The starting design is a 125-residue nanobody that sits against a mostly helical patch of its target, a DUF3263 domain-containing protein from Gordonia. All structures here are computed rather than measured, so every effect on binding is a prediction.

Target sequence: MTVHQLRPNNERRNLPADNQTTPLDFLAQWYRHGGGSDQEIFETFGITSREYFSHILETLDDEHSDFSVATVAAIRSVARRRLWLAS

Starting nanobody: QVQLVESGGGSVQAGGSLRLSCAASGTIDSIELMGWFRQAPGKEREGVAALYVATGSPYYADSVKGRFTVSLDNAKNTVYLQMNSLKPEDTALYYCAAKLKGSDDLDPDGPDSYWGQGTQVTVSA

Backbone model:
């Protein structure tokens, strides 16, 4: 057993969103840390932080989420701050 | 409704420190976010750091993490930016900004955001 087999799926850099991770799932993992870095968002989704967090807010407005009310509120709050700073 | 007054800019050598202050007045109970932006000549404005006023919880741009600290003094309605280990690329006009509580206007140039006049920071090699 090798070290890279014990790690998160980090050996393959996160690819464009059509590969594994949706934008909302990514933020659900990272909102407690401020939402991921601008660089990590670009490496994962190929878009700017402004585009990414705008998409998150549209998604939360347009869809019912399986996340709790508290989690949705926290995600929305993080996205709002990041959009404000990115604009 | 909100006025923001920055101070603390100046010139320092690389490796030095400065502390910026931004005193808020007016309808300050309506503020959701306070933060700092900067703009260097010929470059686009960029967000540097912000905090939620309710909790003081900060966020930092990657370029300043570990060197800059944003904080809030609720008693004085003043936000600070402590800038350590300054580099020539930190040279810019620094603006304090506040975002009011509101539904969906996140445009910093929109009616729910307020700006200070800017304070110059110059870092020489």
């Amino acid at each position: 057993m090798t070290v890279h087999q014990l790690r998160p799926n980090n050996e393959r850099r996160n690819l464009p969103a059509d590969n594994q991770t949706t934008p909302l799932d990514f933020l659900a993992q990272w909102y407690r840390h401020g939402g991921g870095s601008d660089q990590e968002i670009f490496e994962t989704f190929g878009i700017t932080s402004r585009e990414y967090f705008s998409h998150i807010l549209e998604t939360l407005d347009d869809e019912h989420s399986d996340f709790s009310v508290a989690t949705v509120a926290a995600i929305r709050s993080v996205a709002r701050r990041r959009l404000w700073l990115a604009s | 409704q909100v006025q923001l007054v920055e101070s603390g800019g100046g010139s320092v050598q690389a490796g030095g420190s400065l502390r910026l202050s931004c005193a808020a007045s007016g309808t300050i109970d309506s503020i959701e976010l306070m933060g700092w932006f900067r703009q260097a000549p010929g470059k686009e404005r960029e967000g540097v750091a912000a905090l939620y006023v309710a909790t003081g919880s900060p966020y930092y741009a990657d370029s300043v993490k570990g060197r800059f600290t944003v904080s809030l003094d609720n008693a004085k309605n003043t936000v600070y930016l402590q800038m350590n280990s300054l580099k020539p690329e930190d040279t810019a006009l620094y603006y304090c900004a506040a975002k009011l509580k509101g539904s969906d206007d996140l445009d910093p140039d929109g009616p729910d955001s307020y700006w200070g006049q800017g304070t110059q920071v110059t870092v020489s090699a």

Numbering runs sequentially along each chain, without an antibody scheme. The binder's Leu33, Phe37, Ala97, Lys99, Pro108 and Ser113 surround target Trp84. Its CDR2 loop lies against target Ser77, Arg81, Arg82 and Leu85, while CDR1 and CDR3 both reach target Arg80.

## Trial 1

Is E32Y+Y59W+A98V worth making? Probably not; binding is predicted to fall. Binder Glu32 gives up its salt bridge with target Arg80, and the tyrosine hydrogen-bonds to target Ser77 instead. Binder Trp59 still lies against target Arg81, Arg82 and Leu85 but lacks tyrosine's hydrogen bond to Arg82. Binder position 98 stays peripheral, so the lost arginine bonds are the likelier cost.

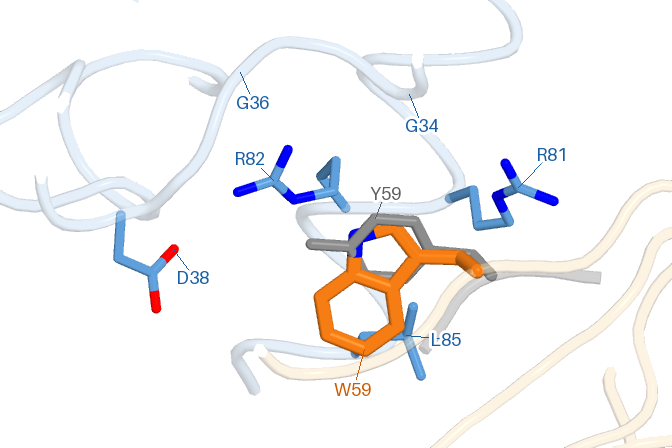
Y59W beside target Arg81, Arg82 and Leu85, with the old side chain gray, the new one orange and target residues blue. Here and below, any dashes link polar atoms that lie close in one sampled model; the text follows the consensus of the predictions, so the two can differ.

## Trial 2

Is binding preserved in the P58Q+G102Y variant? No, it is predicted to drop sharply. Binder Pro58 and Gly102 only graze target Arg81 and Arg80, respectively, yet the variant cannot be placed reliably on the target. Proline restricts a backbone and glycine permits unusual turns, so altered loop shapes may be responsible.

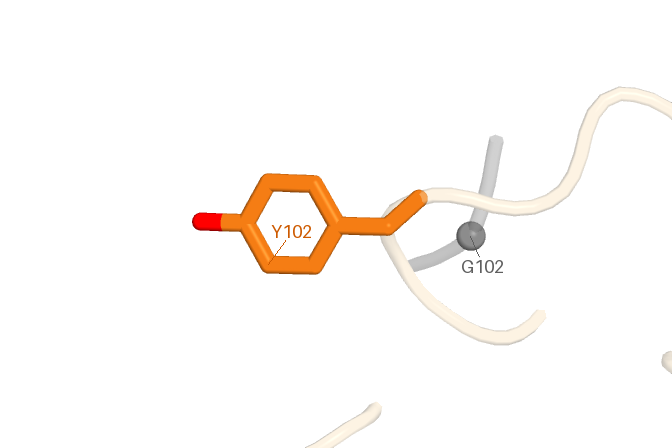
G102Y on the binder, with no target residue near enough to draw.

## Trial 3

If we introduce Y59M+P108I, should the binder improve? No, expect a decline. Binder Ile108 keeps proline's contacts and adds a backbone hydrogen bond to target Ser87. Binder Met59 reaches target Val78 but loses the Leu85 contact and the hydrogen bond to Arg82, while binder Ala50 leaves target Arg81 and Leu85 for Trp84. These CDR2 losses may outweigh the gains.

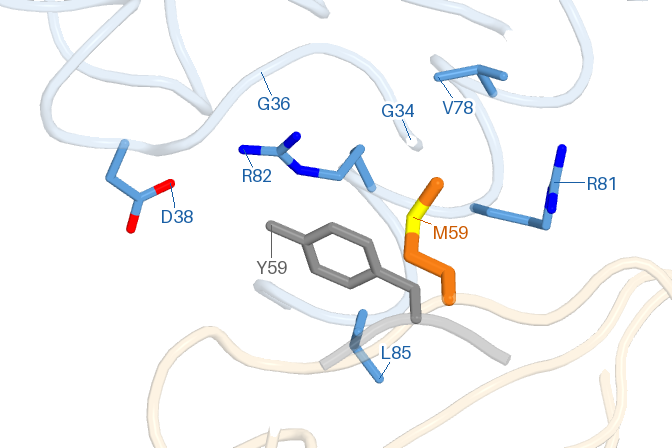
Y59M beside target Val78, Arg81, Arg82 and Leu85.

## Trial 4

Does Y52F+L106I compromise recognition of the target? No, predicted recognition improves, and this variant becomes the current lead. Binder Phe52 still rests on target Ser77 and Arg81 without tyrosine's hydrogen bonds to Ser77, suggesting that the hydroxyl is dispensable. Binder Ile106 keeps leucine's contacts with target Arg80 and Leu83, and the backbone of binder Asp104 gains a hydrogen bond to that arginine. Neither edit can be credited alone.

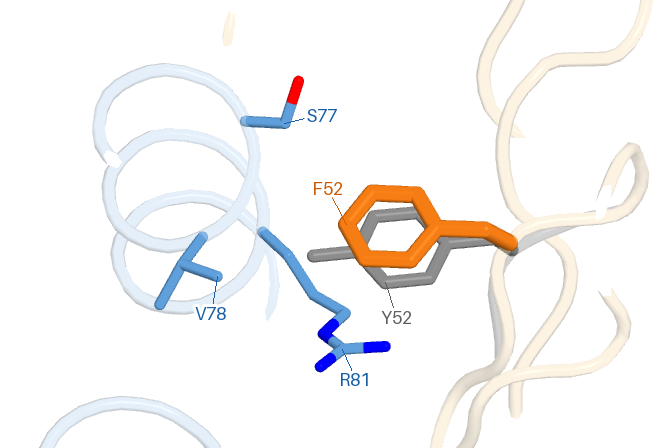
Y52F beside target Ser77, Val78 and Arg81.

## Trial 5

How would A50L+F52Y+D104L change engagement with the target? It greatly weakens modelled engagement. Binder Leu50 touches target Arg81 and Leu85 as alanine does, but the restored Tyr52 only skims Arg81. Binder Leu104 loses the backbone bond to target Arg80. Binder Ser57 and Tyr59 also lose their hold on target Arg81, perhaps because the bulkier residue 50 displaces CDR2.

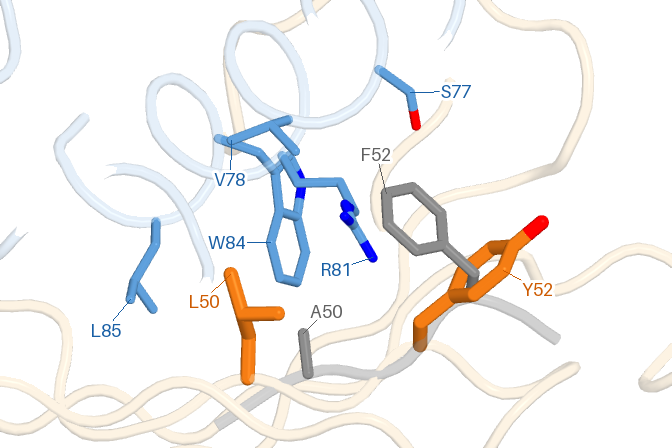
A50L+F52Y beside target Ser77, Arg81, Trp84 and Leu85.

## Trial 6

Would F52R+P58L+S103K be worthwhile? Probably not; a steep fall in binding is predicted. In the current lead, binder Phe52 and Pro58 lie by target Arg81, and binder Ser103 bonds through its backbone to target Arg80. The variant has no dependable placement, but adding two positive charges near these arginines plausibly causes repulsion.

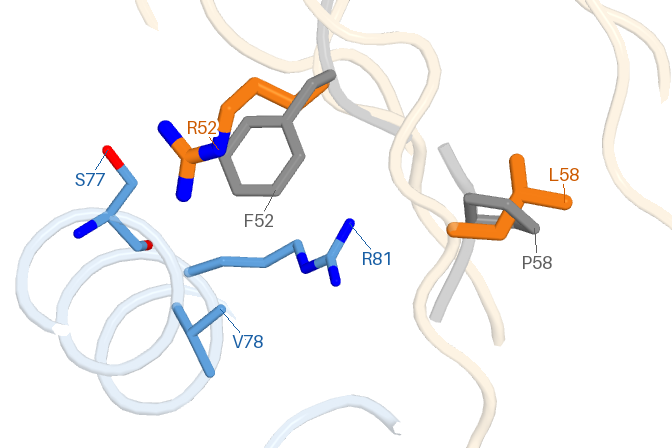
F52R+P58L overlaid on the current lead's pose, beside target Ser77, Val78 and Arg81.

## Trial 7

Does the A97P+P108I variant preserve binding? Yes, predicted binding is essentially unchanged, and the current lead stays. Binder Pro97 and Ile108 both touch target Trp84, like the residues they replace. Ile108 adds a backbone hydrogen bond to target Ser87, while the one between binder Gly47 and target Leu85 disappears. The two changes may offset each other.

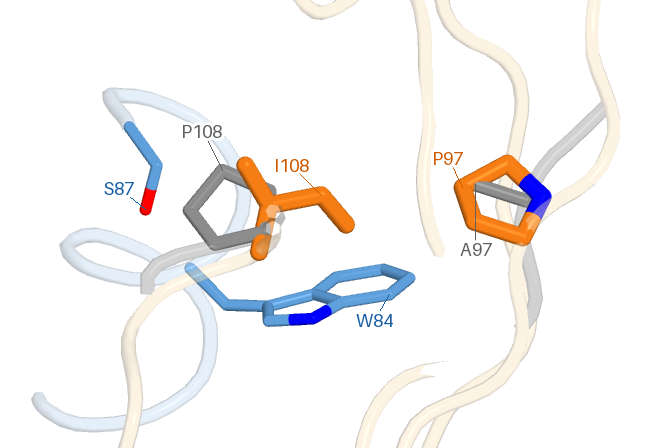
A97P+P108I beside target Trp84 and Ser87.

## Trial 8

Should we expect an improvement from G35D+Y59S? No, expect a large decline. No trustworthy complex emerges, so any explanation is tentative. Serine is too short to span binder Tyr59's contacts with target Gly34, Arg81, Arg82 and Leu85. Replacing binder Gly35 with aspartate also puts a charge near target Trp84, where burial could be costly.

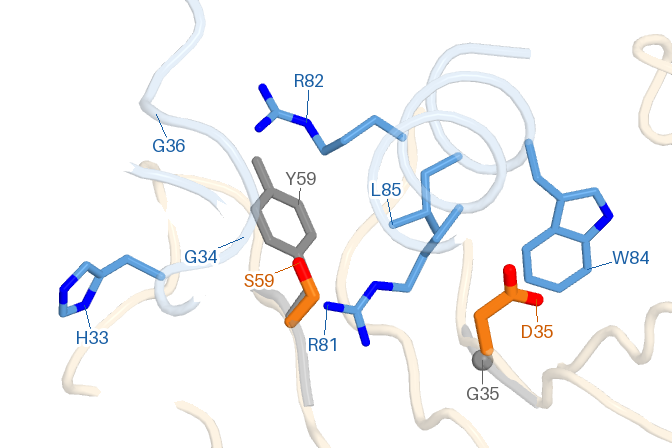
G35D+Y59S overlaid on the current lead's pose, beside target Arg81, Arg82, Trp84 and Leu85.

## Trial 9

Is recognition compromised by P58W+S103T? Yes, it is predicted to suffer. Binder Trp58 brushes target His33 instead of Arg81, and binder Thr103 loses serine's backbone bond to target Arg80. The nanobody shifts, gaining contacts with target Asp38 and Leu85 but shedding CDR2 contacts with target Ser77 and Arg81, apparently a poor exchange.

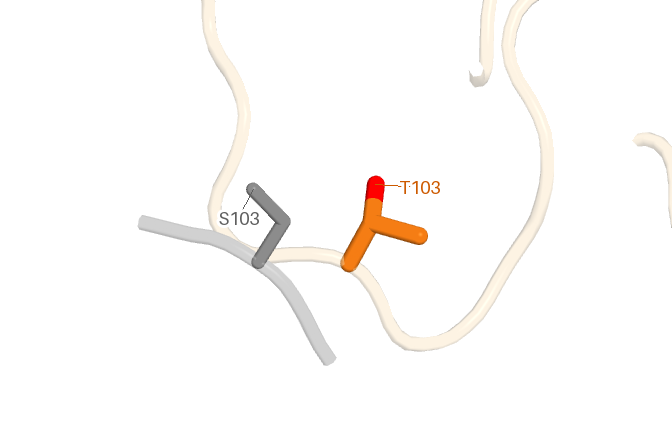
S103T on the binder, with no target residue within drawing range.

## Trial 10

What would L33I+P58I+Y59R do to engagement? It is predicted to weaken severely, leaving no reliable bound arrangement. Binder Leu33 normally fits against target Arg81 and Trp84, and isoleucine branches differently. Ile58 removes proline's restraint on CDR2, while binder Arg59 brings positive charge to where tyrosine meets target Arg81 and Arg82. Any of these could contribute.

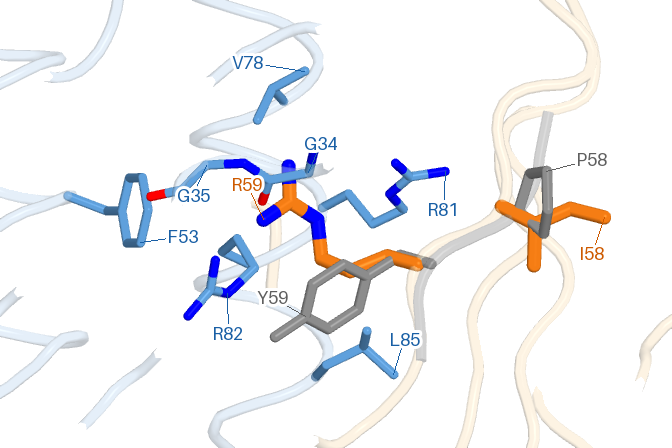
P58I+Y59R overlaid on the current lead's pose, beside target Arg81, Arg82 and Leu85.

## Trial 11

Is S57D+I106V+S113N worth making? Probably, yes. A gain in binding is predicted, and all three edits enter the current lead. Binder Asp57 keeps serine's backbone bond to target Arg81 and adds a salt bridge with it. Binder Val106 still touches target Arg80 and Leu83, and binder Asn113 retains the hydrogen bond to target Trp84, although binder Asp104 loses its bond to Arg80. The new charge pair is a plausible cause, but it is not tested alone.

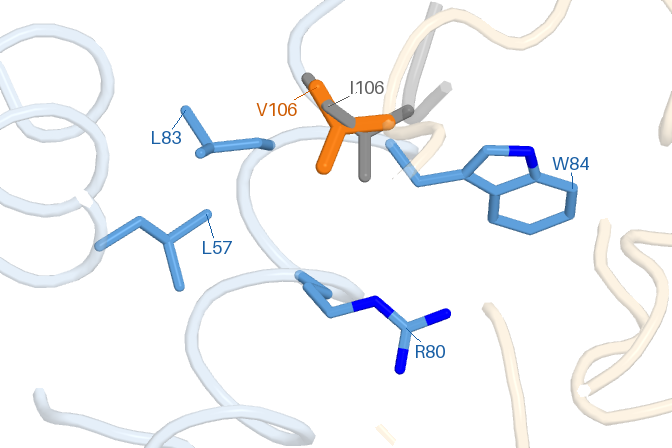
I106V beside target Leu57, Arg80, Leu83 and Trp84.

## Trial 12

Is binding preserved with F52L+K99Y? No, a reduction is predicted. Binder Leu52 keeps phenylalanine's partners, target Ser77 and Arg81. Binder Tyr99 stays on target Trp84 and replaces lysine's like-charge encounter with target Arg80 by a hydrogen bond. These local contacts do not explain the decline, which may reflect binder Arg45 and Gly47 losing hydrogen bonds to the target backbone at Ser87 and Leu85.

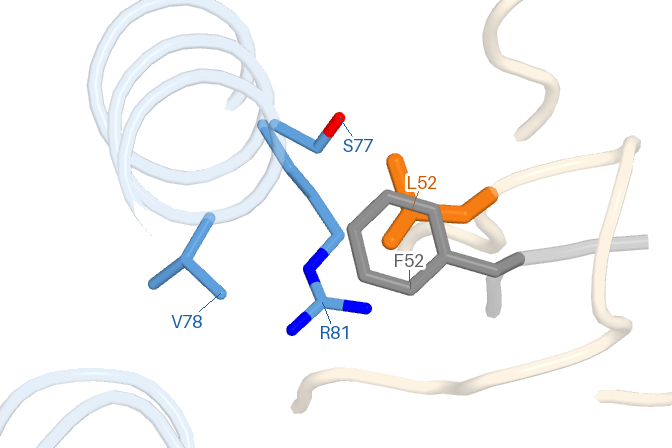
F52L beside target Ser77, Val78 and Arg81.

## Trial 13

If we introduce E32R+L33F+P108L, should the binder improve? No, expect a marked decline. Binder Arg32 turns a salt bridge with target Arg80 into a meeting of positive charges. Binder Phe33 adds contact with that same arginine, and binder Leu108 keeps proline's partners. The nanobody shifts, and its Tyr59 leaves target Arg81. Charge reversal is the obvious suspect, though added bulk may matter too.

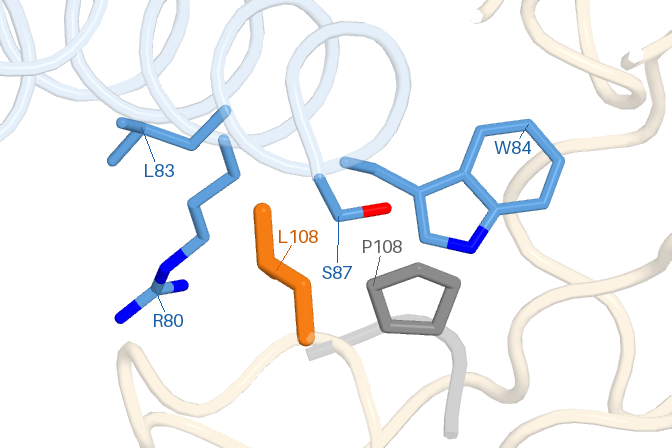
P108L beside target Trp84 and Ser87, with the earlier binder overlaid on the variant's pose.

## Trial 14

Does Y59I+V106S compromise recognition? Yes, predicted recognition is much poorer. Binder Ile59 loses tyrosine's hydrogen bond to target Arg82 and its contact with Leu85. The small, polar binder Ser106 touches target Leu83 but no longer Arg80. The salt bridge from binder Asp57 to target Arg81 also breaks, so a looser grip on all three arginines may explain the result.

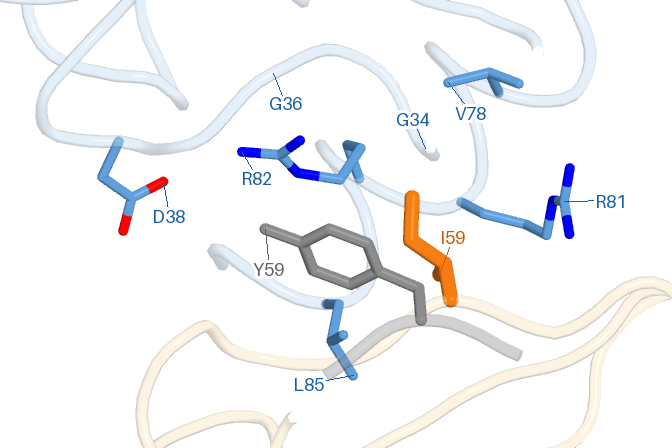
Y59I beside target Gly34, Arg81, Arg82 and Leu85.

## Trial 15

How would K99L+D107G change engagement? It strengthens modelled engagement, and both edits join the current lead. Binder Leu99 covers target Trp84 without holding lysine's positive charge near target Arg80. Binder Gly107 loses aspartate's faint touch on Trp84, and neighboring Pro108 lifts away. New contacts link binder Glu32, Leu100 and Asp104 to target Ser77, Arg80 and Leu57, respectively. Reduced repulsion and a more flexible CDR3 could both contribute.

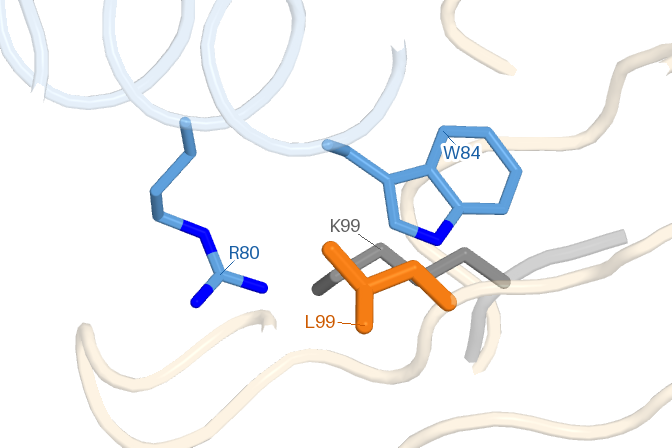
K99L beside target Arg80 and Trp84.

## Trial 16

Would Y59L+N113H be worthwhile? Probably not; binding is predicted to fall a long way. Binder His113 keeps the hydrogen bond to target Trp84 and adds packing, but binder Leu59 cannot hydrogen-bond to target Arg82 and loses contact with target Gly34. Binder Gly47 and Ala50 also release target Leu85. The damage appears to lie mainly around CDR2.

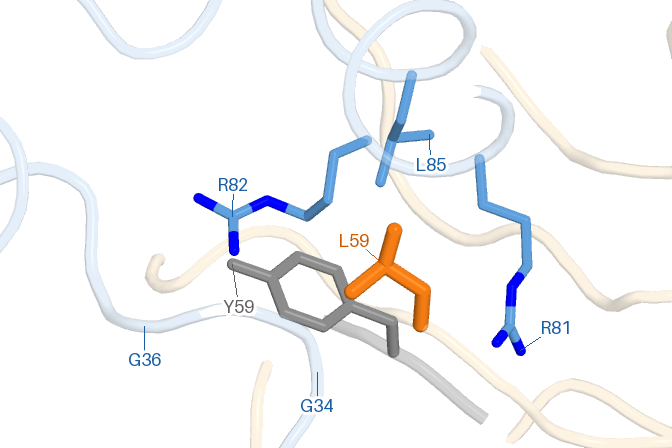
Y59L beside target Gly34, Arg81, Arg82 and Leu85.

## Trial 17

Is binding preserved in the L51S+N113M variant? No, a large reduction is predicted. Binder Met113 touches target Trp84 without asparagine's hydrogen bond, and binder Ser51 loses leucine's slight contact with target Arg81. Despite some new contacts elsewhere, binder Leu33 and Phe37 part from target Arg81 and Leu85. Either the missing bond or weaker internal support for CDR2 could be responsible.

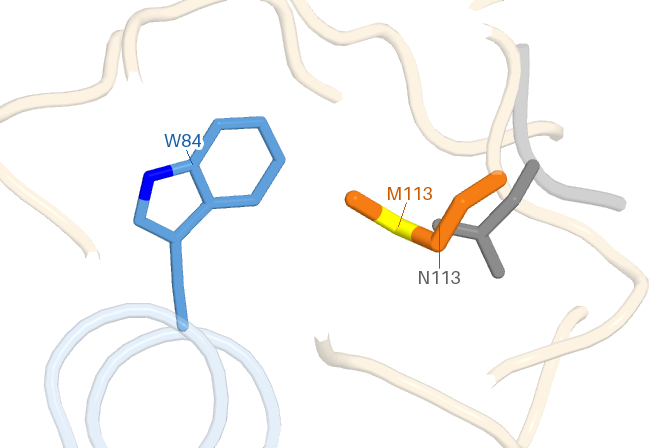
N113M beside target Trp84, with the earlier binder overlaid on the variant's pose.

## Trial 18

Should we expect an improvement from A97N+L99Y? No, expect a steep decline. Binder Ala97 and Leu99 both offer nonpolar surfaces to target Trp84. Larger, more polar replacements may crowd its ring, although the variant's placement is too uncertain to show this.

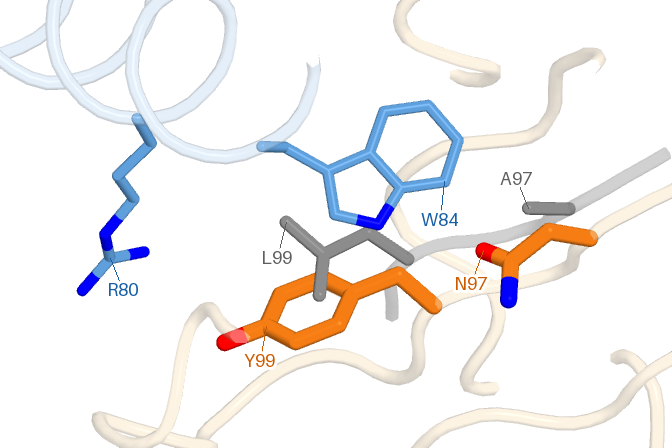
A97N+L99Y beside target Arg80 and Trp84.

## Trial 19

Does L99Q+G102L compromise recognition? Yes, it is predicted to suffer badly. Binder Gln99 stays on target Trp84 and adds a hydrogen bond to target Arg80, and binder Pro108 regains its contacts. However, binder positions 100 and 102 lose their backbone bonds to Arg80, and binder Asp104 leaves target Leu57. Glycine may be needed to curl CDR3 around the arginine, which would also fit trial 2.

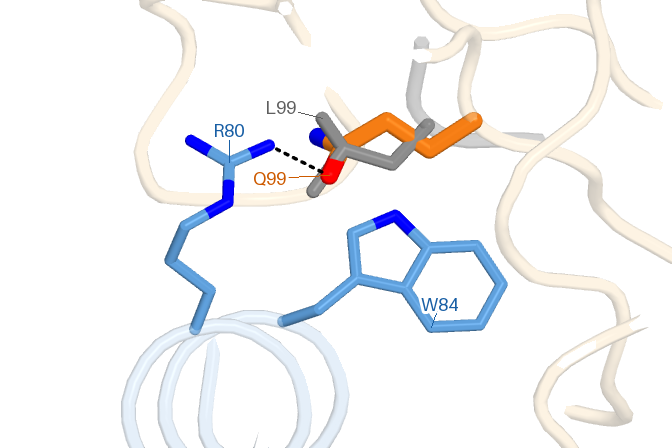
L99Q beside target Arg80 and Trp84.

## What this target wants

The best design comes from trial 15. It carries Y52F+S57D+K99L+L106V+D107G+S113N, has a confidently modelled interface, and is predicted to bind far better than the start.

Final nanobody: QVQLVESGGGSVQAGGSLRLSCAASGTIDSIELMGWFRQAPGKEREGVAALFVATGDPYYADSVKGRFTVSLDNAKNTVYLQMNSLKPEDTALYYCAALLKGSDDVGPDGPDNYWGQGTQVTVSA

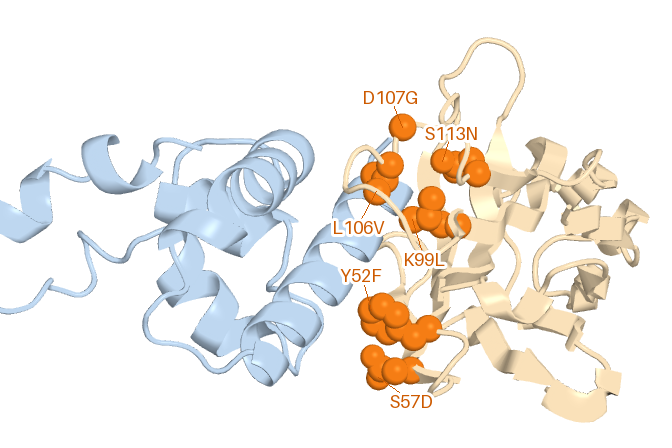
The final complex, with the target pale blue, the binder pale orange and side chains that differ from the start as orange spheres.

The predictions favor a mostly nonpolar cradle for target Trp84, built from binder Leu33, Phe37, Ala50, Ala97, Leu99 and Val106, with a compact hydrogen-bonding residue such as asparagine at 113. They also favor acidic partners for the target's arginines: binder Glu32, Asp57 and Asp104 pair with target Arg80, Arg81 and Arg76, respectively. The binder backbone at 100, 102 and 103 further holds Arg80.

In CDR2, the favored residues are phenylalanine at 52 and tyrosine at 59, which combines broad packing with a hydrogen bond to target Arg82. Every variant that replaces binder Tyr59, Pro58 or Gly102 is predicted to bind less well, though always alongside other edits. The predictions therefore favor keeping those three, and avoiding positive charge near the arginines, extra bulk at binder position 50, and polar substitutions in the cradle around target Trp84.